Mutational analysis of a minibinder designed against a NUDIX domain protein

The target was a NUDIX domain protein from Alphaproteobacteria.

Target sequence: MTQHYLKQVPIALRTRRKSDVRTQFAALCYRIRNDKPEFLMVTSRGTKRWIIPKGWPLDGCTPAESALQEAWEEAGVMGRVTGPSLGLFSYHKVLPQHGGLPCVAMVYPVRVKALADDYPELGQRKRKWMRRKKAAARVEEAELAQIIRAFDPKLMRL

Starting binder sequence: DEEFTKKELKVIAKYFNKFYSSPDKNAPNLKKHARKAAKELGIKDPIAKLGIAAIMIDLFKEAQ

Predicted structure:
């Protein structure tokens, strides 16, 4: 497979394009404990449900850099991205003035080196380490649960 | 014109992930999964089917 083949200009939908897919970037933050992955989960601010850090693209950042920045802002994560995207999940973003906005989030693996005690969204969200089975059971999005269940730390960069 | 619905994005995400997790990350396999997404969504318009594939190509570029 050549890079050119995958970079061909998209064929436009009559009324729908990639620019109409609202995409956030998310961090699956993990550590290894007793040879098993644990995932740093956070609650959403509005609905207080368990999910992973995520946010809109940041100007001047790659998708992976955006995900890492959100992990810092939302959960105090100091770490690094350890591979390409793990996949994406769909979710419905609640907007105060209107109904929800259908979105996708592209997930990047982040190896956590340390958690800060002081960080931008301290006090606005809970953060908790969860083993694979609990983390997968606590998220509402089936695609995210499957990403967590399939996560293989042996495939990540050091 | 139209926003993607919750169902449409869920199905696109499902088939993108099936493609992306496969050992064969090539254009024929991507297009195969895009056709499956279109079928599950009941999309019969040939231009709309091609549009799903184009969206998945761009998502794959971002995932690299």
């Amino acid at each position: 497979m050549t890079q050119h083949y995958l970079k061909q200009v998209p064929i436009a939908l009559r009324t729908r394009r990639k620019s109409d897919v609202r995409t956030q970037f998310a961090a699956l933050c993990y550590r290894i404990r007793n040879d098993k992955p644990e995932f740093l989960m956070v609650t959403s601010r509005g609905t207080k449900r368990w999910i992973i850090p995520k946010g809109w693209p940041l100007d001047g950042c790659t998708p992976a850099e955006s995900a890492l920045q959100e992990a810092w802002e939302e959960a105090g994560v100091m770490g690094r991205v350890t591979g390409p995207s793990l996949g994406l999940f769909s979710y419905h973003k609640v907007l105060p003035q209107h109904g929800g906005l259908p979105c996708v989030a592209m997930v990047y693996p982040v190896r956590v080196k340390a958690l800060a005690d002081d960080y931008p969204e301290l006090g606005q969200r809970k953060r908790k380490w969860m083993r694979r089975k609990k983390a997968a059971a606590r998220v509402e999005e089936a695609e995210l649960a499957q990403i967590i269940r399939a996560f293989d730390p042996k495939l990540m960069r050091l | 014109d139209e926003e993607f619905t919750k169902k449409e994005l869920k199905v696109i995400a499902k088939y993108f992930n099936k493609f992306y997790s496969s050992p064969d990350k090539n254009a024929p396999n991507l297009k195969k999964h895009a056709r499956k997404a279109a079928k599950e969504l009941g999309i019969k318009d040939p231009i709309a089917k091609l549009g799903i594939a184009a969206i998945m190509i761009d998502l794959f570029k971002e995932a690299q």

All structures and outcomes described here were predicted by computation, and none was tested experimentally.

Against the starting design, the first incumbent, A48->W was predicted to leave a far poorer binder. A48, in the binder's third helix, had made no lasting contact with the target, whereas the tryptophan lay against target K18. An indole ring can pack well along a lysine side chain, so this contact did not explain the loss. The site may have had little room for so large a residue.

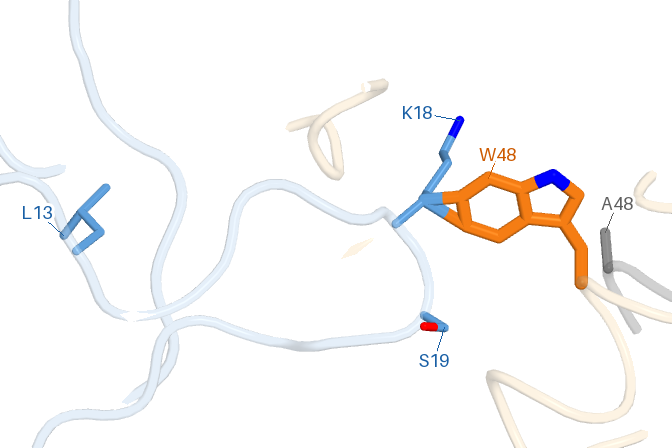
The A48->W mutation beside target L13, K18 and S19, with the old side chain in gray, the new one in orange and target residues in blue. In every panel, a dashed line is a polar contact in that particular model; the description keeps to bonds found in a majority of the models.

Relative to the incumbent, A54->P + F60->Y was expected to bind far worse. Neither of these third-helix positions held a steady contact with the target before or after mutation. The binder nevertheless shifted, so that its F4 left target D20 and its D58 came near that same aspartate, bringing like charges together. Proline lacks the amide hydrogen that a helix needs and may have distorted this one, although its effect could not be separated from that of the tyrosine.

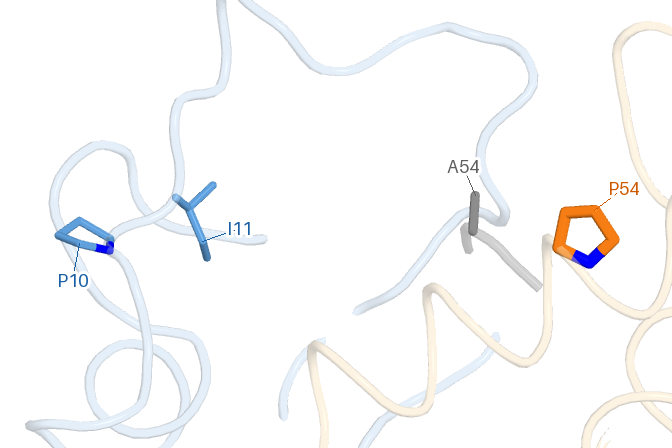
The A54->P mutation with target P10 and I11.

For mutant F60->M, predicted affinity for the target was far lower than the incumbent's. Binder F60 had no regular partner on the target, yet with methionine in its place no reliable binding arrangement emerged. Both mutants that altered F60 had fared badly, suggesting that the plain aromatic ring might support the binder's own fold.

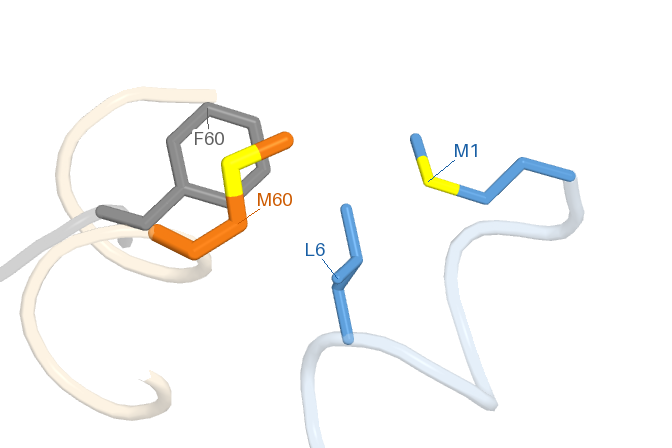
The F60->M mutant laid onto the earlier design's pose, with target M1 and L6.

After E8->D + K10->I, modelled binding deteriorated sharply, and the binder could not be placed on the target with confidence. In the first helix, E8 had not engaged the target, but K10 had formed a salt bridge with target E143. Isoleucine cannot supply that charge, and aspartate is a poorer helix former than glutamate, so either mutation could have contributed.

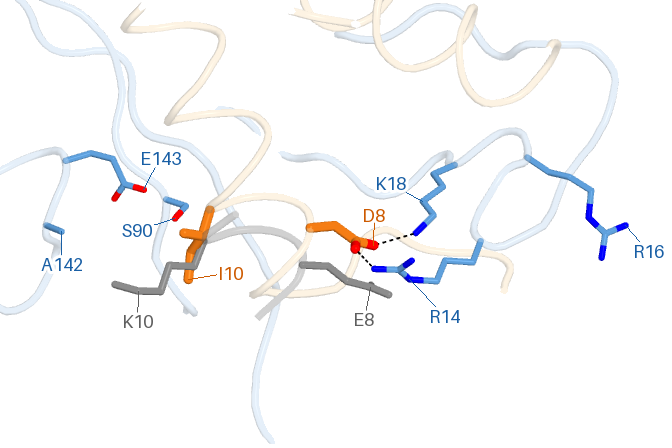
The E8->D + K10->I mutations with target R14, R16, K18, S90, A142 and E143.

With E62->D applied, predicted binding was enhanced, and this mutant became the incumbent. Near the end of the binder's third helix, E62 had rested on target M106 and formed a backbone hydrogen bond with target Y108. The aspartate preserved that bond but packed against target F25 and P63, while binder F16 gained a contact with target M106. Since the charge was unchanged, the benefit probably came from the better fit of a side chain shorter by one methylene group.

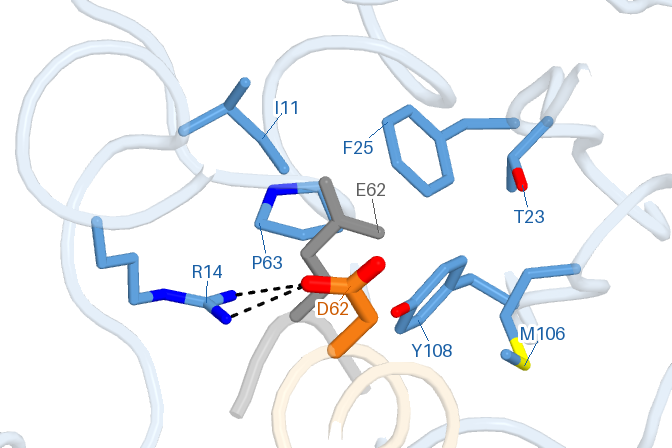
The E62->D mutation with target T23, F25, P63, M106 and Y108.

Introducing K61->Y into the binder left predicted binding about as it was, and the incumbent was retained. K61, in the third helix, had had no persistent target contact. The tyrosine packed against target F25, P57 and P63 and hydrogen-bonded to the backbone of target L58, as suits an aromatic ring with a polar tip. However, the binder adopted a different pose, so these contacts were not simply added to the existing interface, and they brought no evident gain.

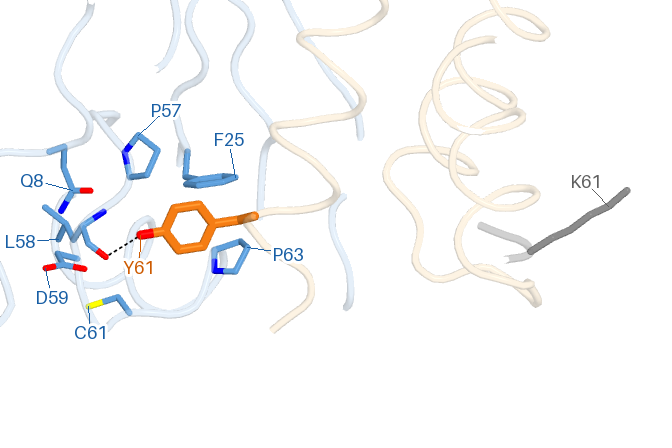
The K61->Y mutation with target F25, P57, L58 and P63, the old binder having been laid onto the new pose.

Against the incumbent, L9->I + F16->V was predicted to make a much weaker binder, and it yielded no dependable model of the complex. Both residues belonged to the first helix, where L9 had nestled among target V21, P102, C103 and V104, and F16 had covered target L88 and M106. The replacements were still hydrophobic, but both branch at the beta carbon, which helices tolerate less well, and valine has much less reach than phenylalanine. Greasiness alone was apparently insufficient for at least one of the two sites.

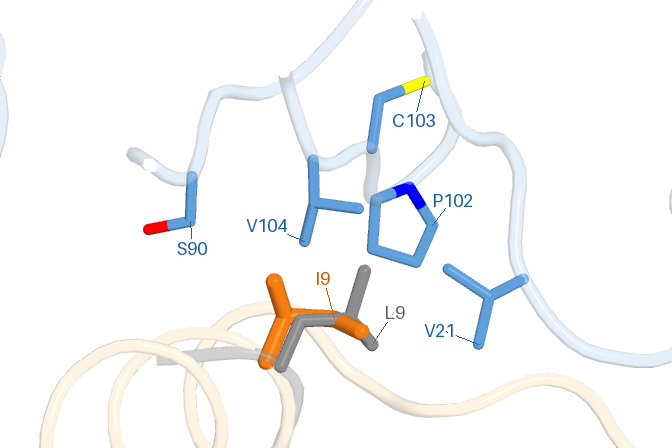
The L9->I mutation with target V21, S90, P102, C103 and V104.

Relative to the incumbent, K10->F + N17->L was expected to bind much worse, with no well-defined position on the target. Binder K10 had paired with target E143, and N17, further along the first helix, had hydrogen-bonded to the backbone of target L88. Neither nonpolar replacement could reproduce those interactions. Covering polar groups without offering them a partner is generally costly, though the share of each mutation remained unknown.

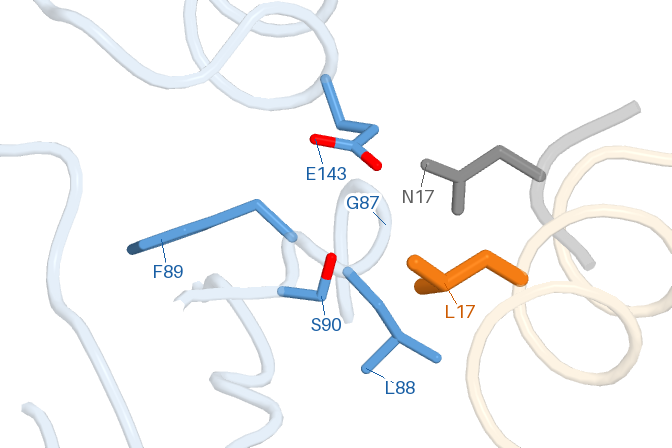
The N17->L mutation with target G87, L88, F89, S90 and E143.

For mutant D62->A + A63->L, computed affinity was lower than the incumbent's. At the tip of the binder's third helix, D62 had packed on target F25 and P63 and made the backbone hydrogen bond with target Y108, whereas A62 touched only target M106. L63 lay against target S85 and M106 but lacked the backbone-to-backbone hydrogen bond that A63 had made with S85. The pose shifted, separating binder L9 from target V104 and binder F16 from target M106. Binder A13 moved from target L88 to E143, and binder I55 reached target L13. The new packing seemingly did not compensate for the lost packing and backbone bonds.

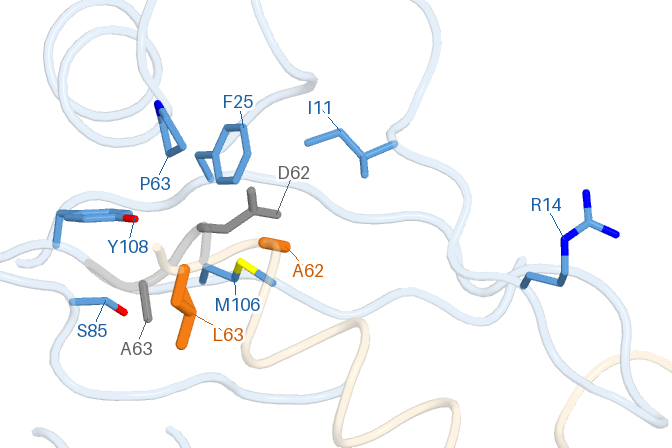
The D62->A + A63->L mutations with target F25, P63, S85, M106 and Y108.

After N17->Q, modelled binding fell steeply, and no convincing complex was obtained. This mutant isolated the first-helix residue that had hydrogen-bonded to the backbone of target L88. Glutamine offers the same amide group as asparagine on a chain one carbon longer. The result therefore suggested that the bond depended on precise reach as well as on suitable chemistry.

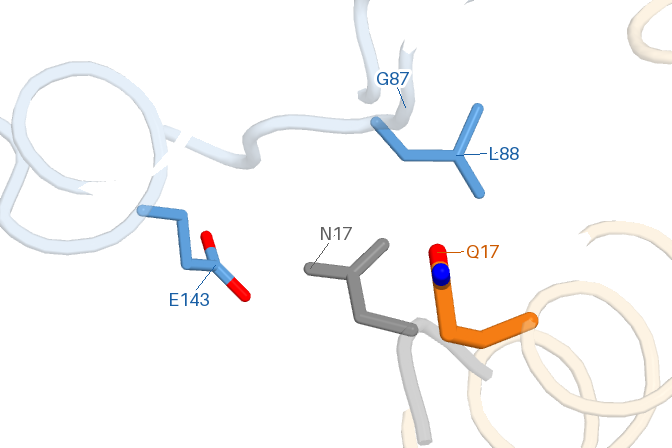
The N17->Q mutation with target G87, L88 and E143.

With K6->F + L59->F applied, binding was predicted to be stronger, and both mutations joined D62 in the new incumbent. Early in the binder's first helix, K6 had touched only target H92, whereas F6 spread across target S90, Y91, H92 and P102. In the third helix, F59 kept the leucine's contacts with target L88 and M106 and extended to V104. Binder A13 lost its contact with target L88, as did binder F16 with target M106. Broad aromatic rings plausibly covered these exposed strands more fully, but neither mutation was examined alone.

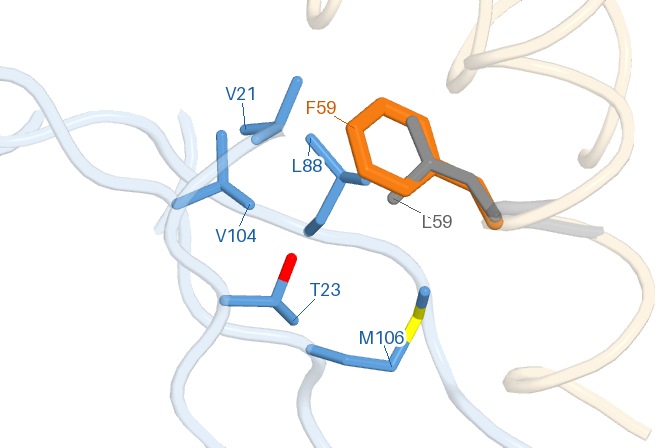
The L59->F mutation with target V21, T23, L88, V104 and M106.

Placing N17->R in the binder greatly weakened predicted binding and left its position on the target uncertain. Arginine is a capable hydrogen-bond donor, but it is charged and much longer than the asparagine that had reached the backbone of target L88. As with glutamine, the likely difficulty was fitting a longer side chain where a short amide had sufficed.

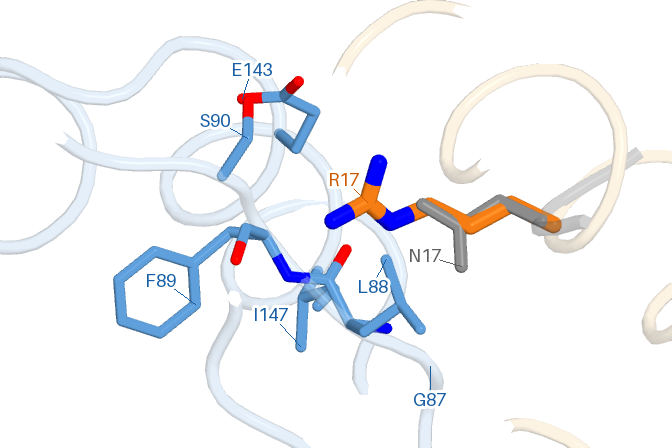
The N17->R mutant laid onto the earlier design's pose, with target G87, L88, F89, S90, E143 and I147.

Against the incumbent, R35->K + M56->F was predicted to produce a better binder, and both mutations were carried forward. Neither position 35, in the binder's second helix, nor position 56, in its third, was in steady contact with the target in either design. The only addition at the interface was packing of binder D62 on target M106. An indirect effect on the arrangement of the helices was possible, but the contacts did little to explain the gain.

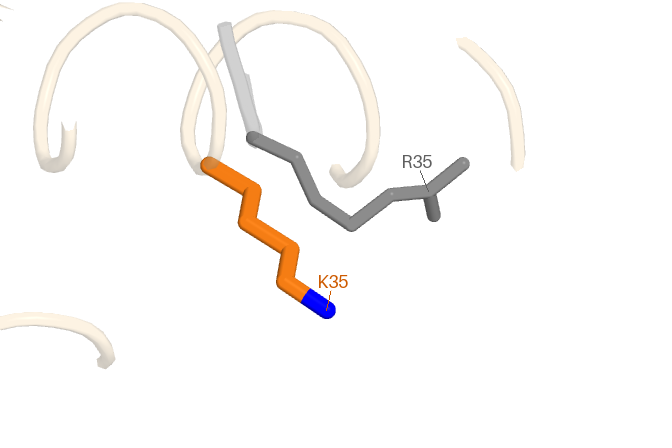
The R35->K mutation, with no target residue close enough to be drawn.

Relative to the incumbent, N17->V + D58->Q was expected to bind far more weakly, and its mode of binding was unresolved. Binder N17 had both packed against target L88 and hydrogen-bonded to its backbone, while D58, in the third helix, had no stable target partner. Valine cannot make that side-chain hydrogen bond. The outcome agreed with the other replacements of N17, although a contribution from Q58 could not be excluded.

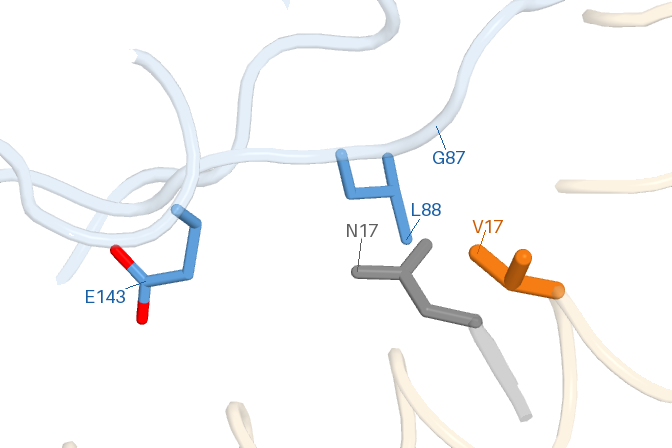
The N17->V mutation with target G87, L88 and E143.

For mutant K10->Y + Q64->P, predicted affinity lay far below the incumbent's, and no trustworthy pose was found. In the incumbent, binder K10 only grazed target S90 and E143, and the terminal Q64 merely brushed target P84. Such faint contacts did not account for so large a loss. Tyrosine may have crowded the interface, or proline may have constrained the neighbouring A63, whose backbone bonded to target S85.

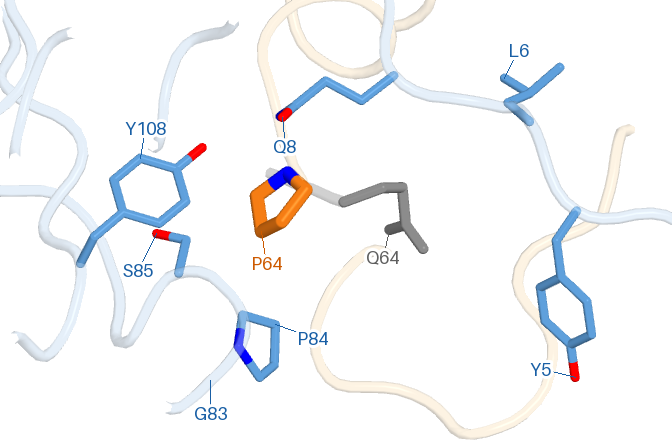
The Q64->P mutation with target G83, P84, S85 and Y108.

After E3->H + F4->L, modelled binding declined, and the incumbent stood. In the binder's N-terminal loop, E3 had formed a salt bridge with target R22, and F4 had packed on target D20 and V21. H3 still hydrogen-bonded to and lay against R22, but without a complementary charge, while L4 contacted target L13 instead of the phenylalanine's partners. The pose shifted, and binder F6 came against target P102. Together, the mutations probably loosened the hold on this part of the target.

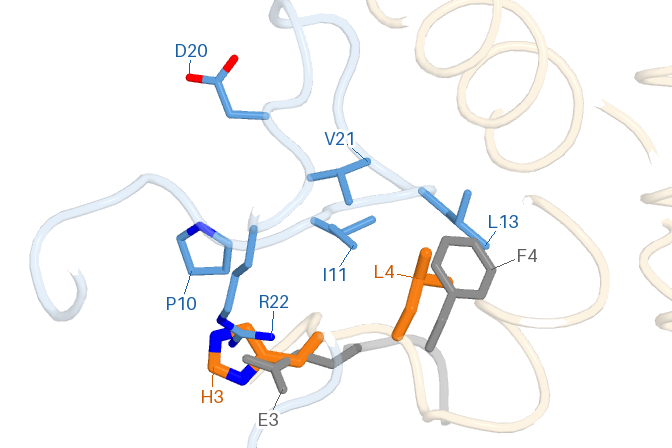
The E3->H + F4->L mutations with target L13, D20, V21 and R22.

The best design overall thus carried K6->F + R35->K + M56->F + L59->F + E62->D. It was predicted to bind far better than the starting design, through a confidently modelled interface.

Final binder sequence: DEEFTFKELKVIAKYFNKFYSSPDKNAPNLKKHAKKAAKELGIKDPIAKLGIAAIFIDFFKDAQ

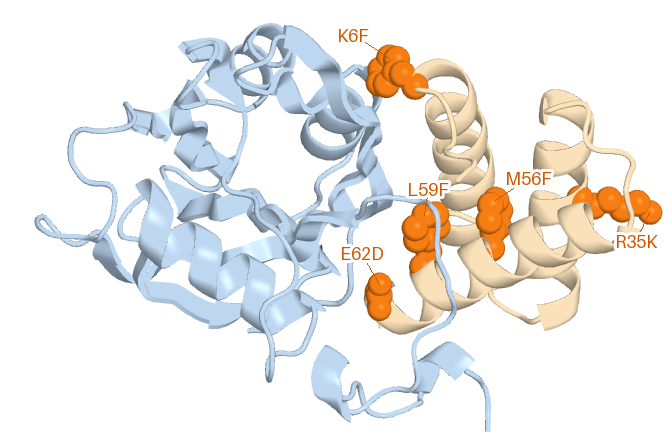
The final complex, with the target in pale blue, the binder in pale orange and the side chains that differ from the start as orange spheres.

Taken together, the predictions favored a binder whose first and third helices covered the target's hydrophobic strands and the adjacent V21. Binder L9 filled the site formed by target V21, P102, C103 and V104, F16 lay on L88, and I55 on V21. Phenylalanines at binder positions 6 and 59 were favored as a pair, the former on target S90, Y91 and H92 and the latter on V21, L88, V104 and M106.

Around this core, the predictions favored polar groups that met the target's backbone. Binder position 17 called for asparagine, bonded to target L88, and position 62 preferred aspartate to glutamate, packing on target F25, P63 and M106 while keeping the backbone bond with Y108. Binder Y20 and the backbone of the small A63 both bonded to target S85. At the N-terminus, the preferred combination was an acidic residue at position 3, facing target R22, and an aromatic one at position 4, over target D20 and V21.

The clearest changes to avoid were longer side chains at binder position 17, tryptophan at 48 and methionine at 60. On the weaker evidence of double mutants, the predictions also disfavored nonpolar residues at 17, hydrophobic or aromatic replacements of K10, beta-branched residues at 9 and 16, alanine at 62 with leucine at 63, and proline at 54 or 64. Mutations outside the interface moved predicted binding in both directions, so the residues supporting the helices deserved as much care as those touching the target.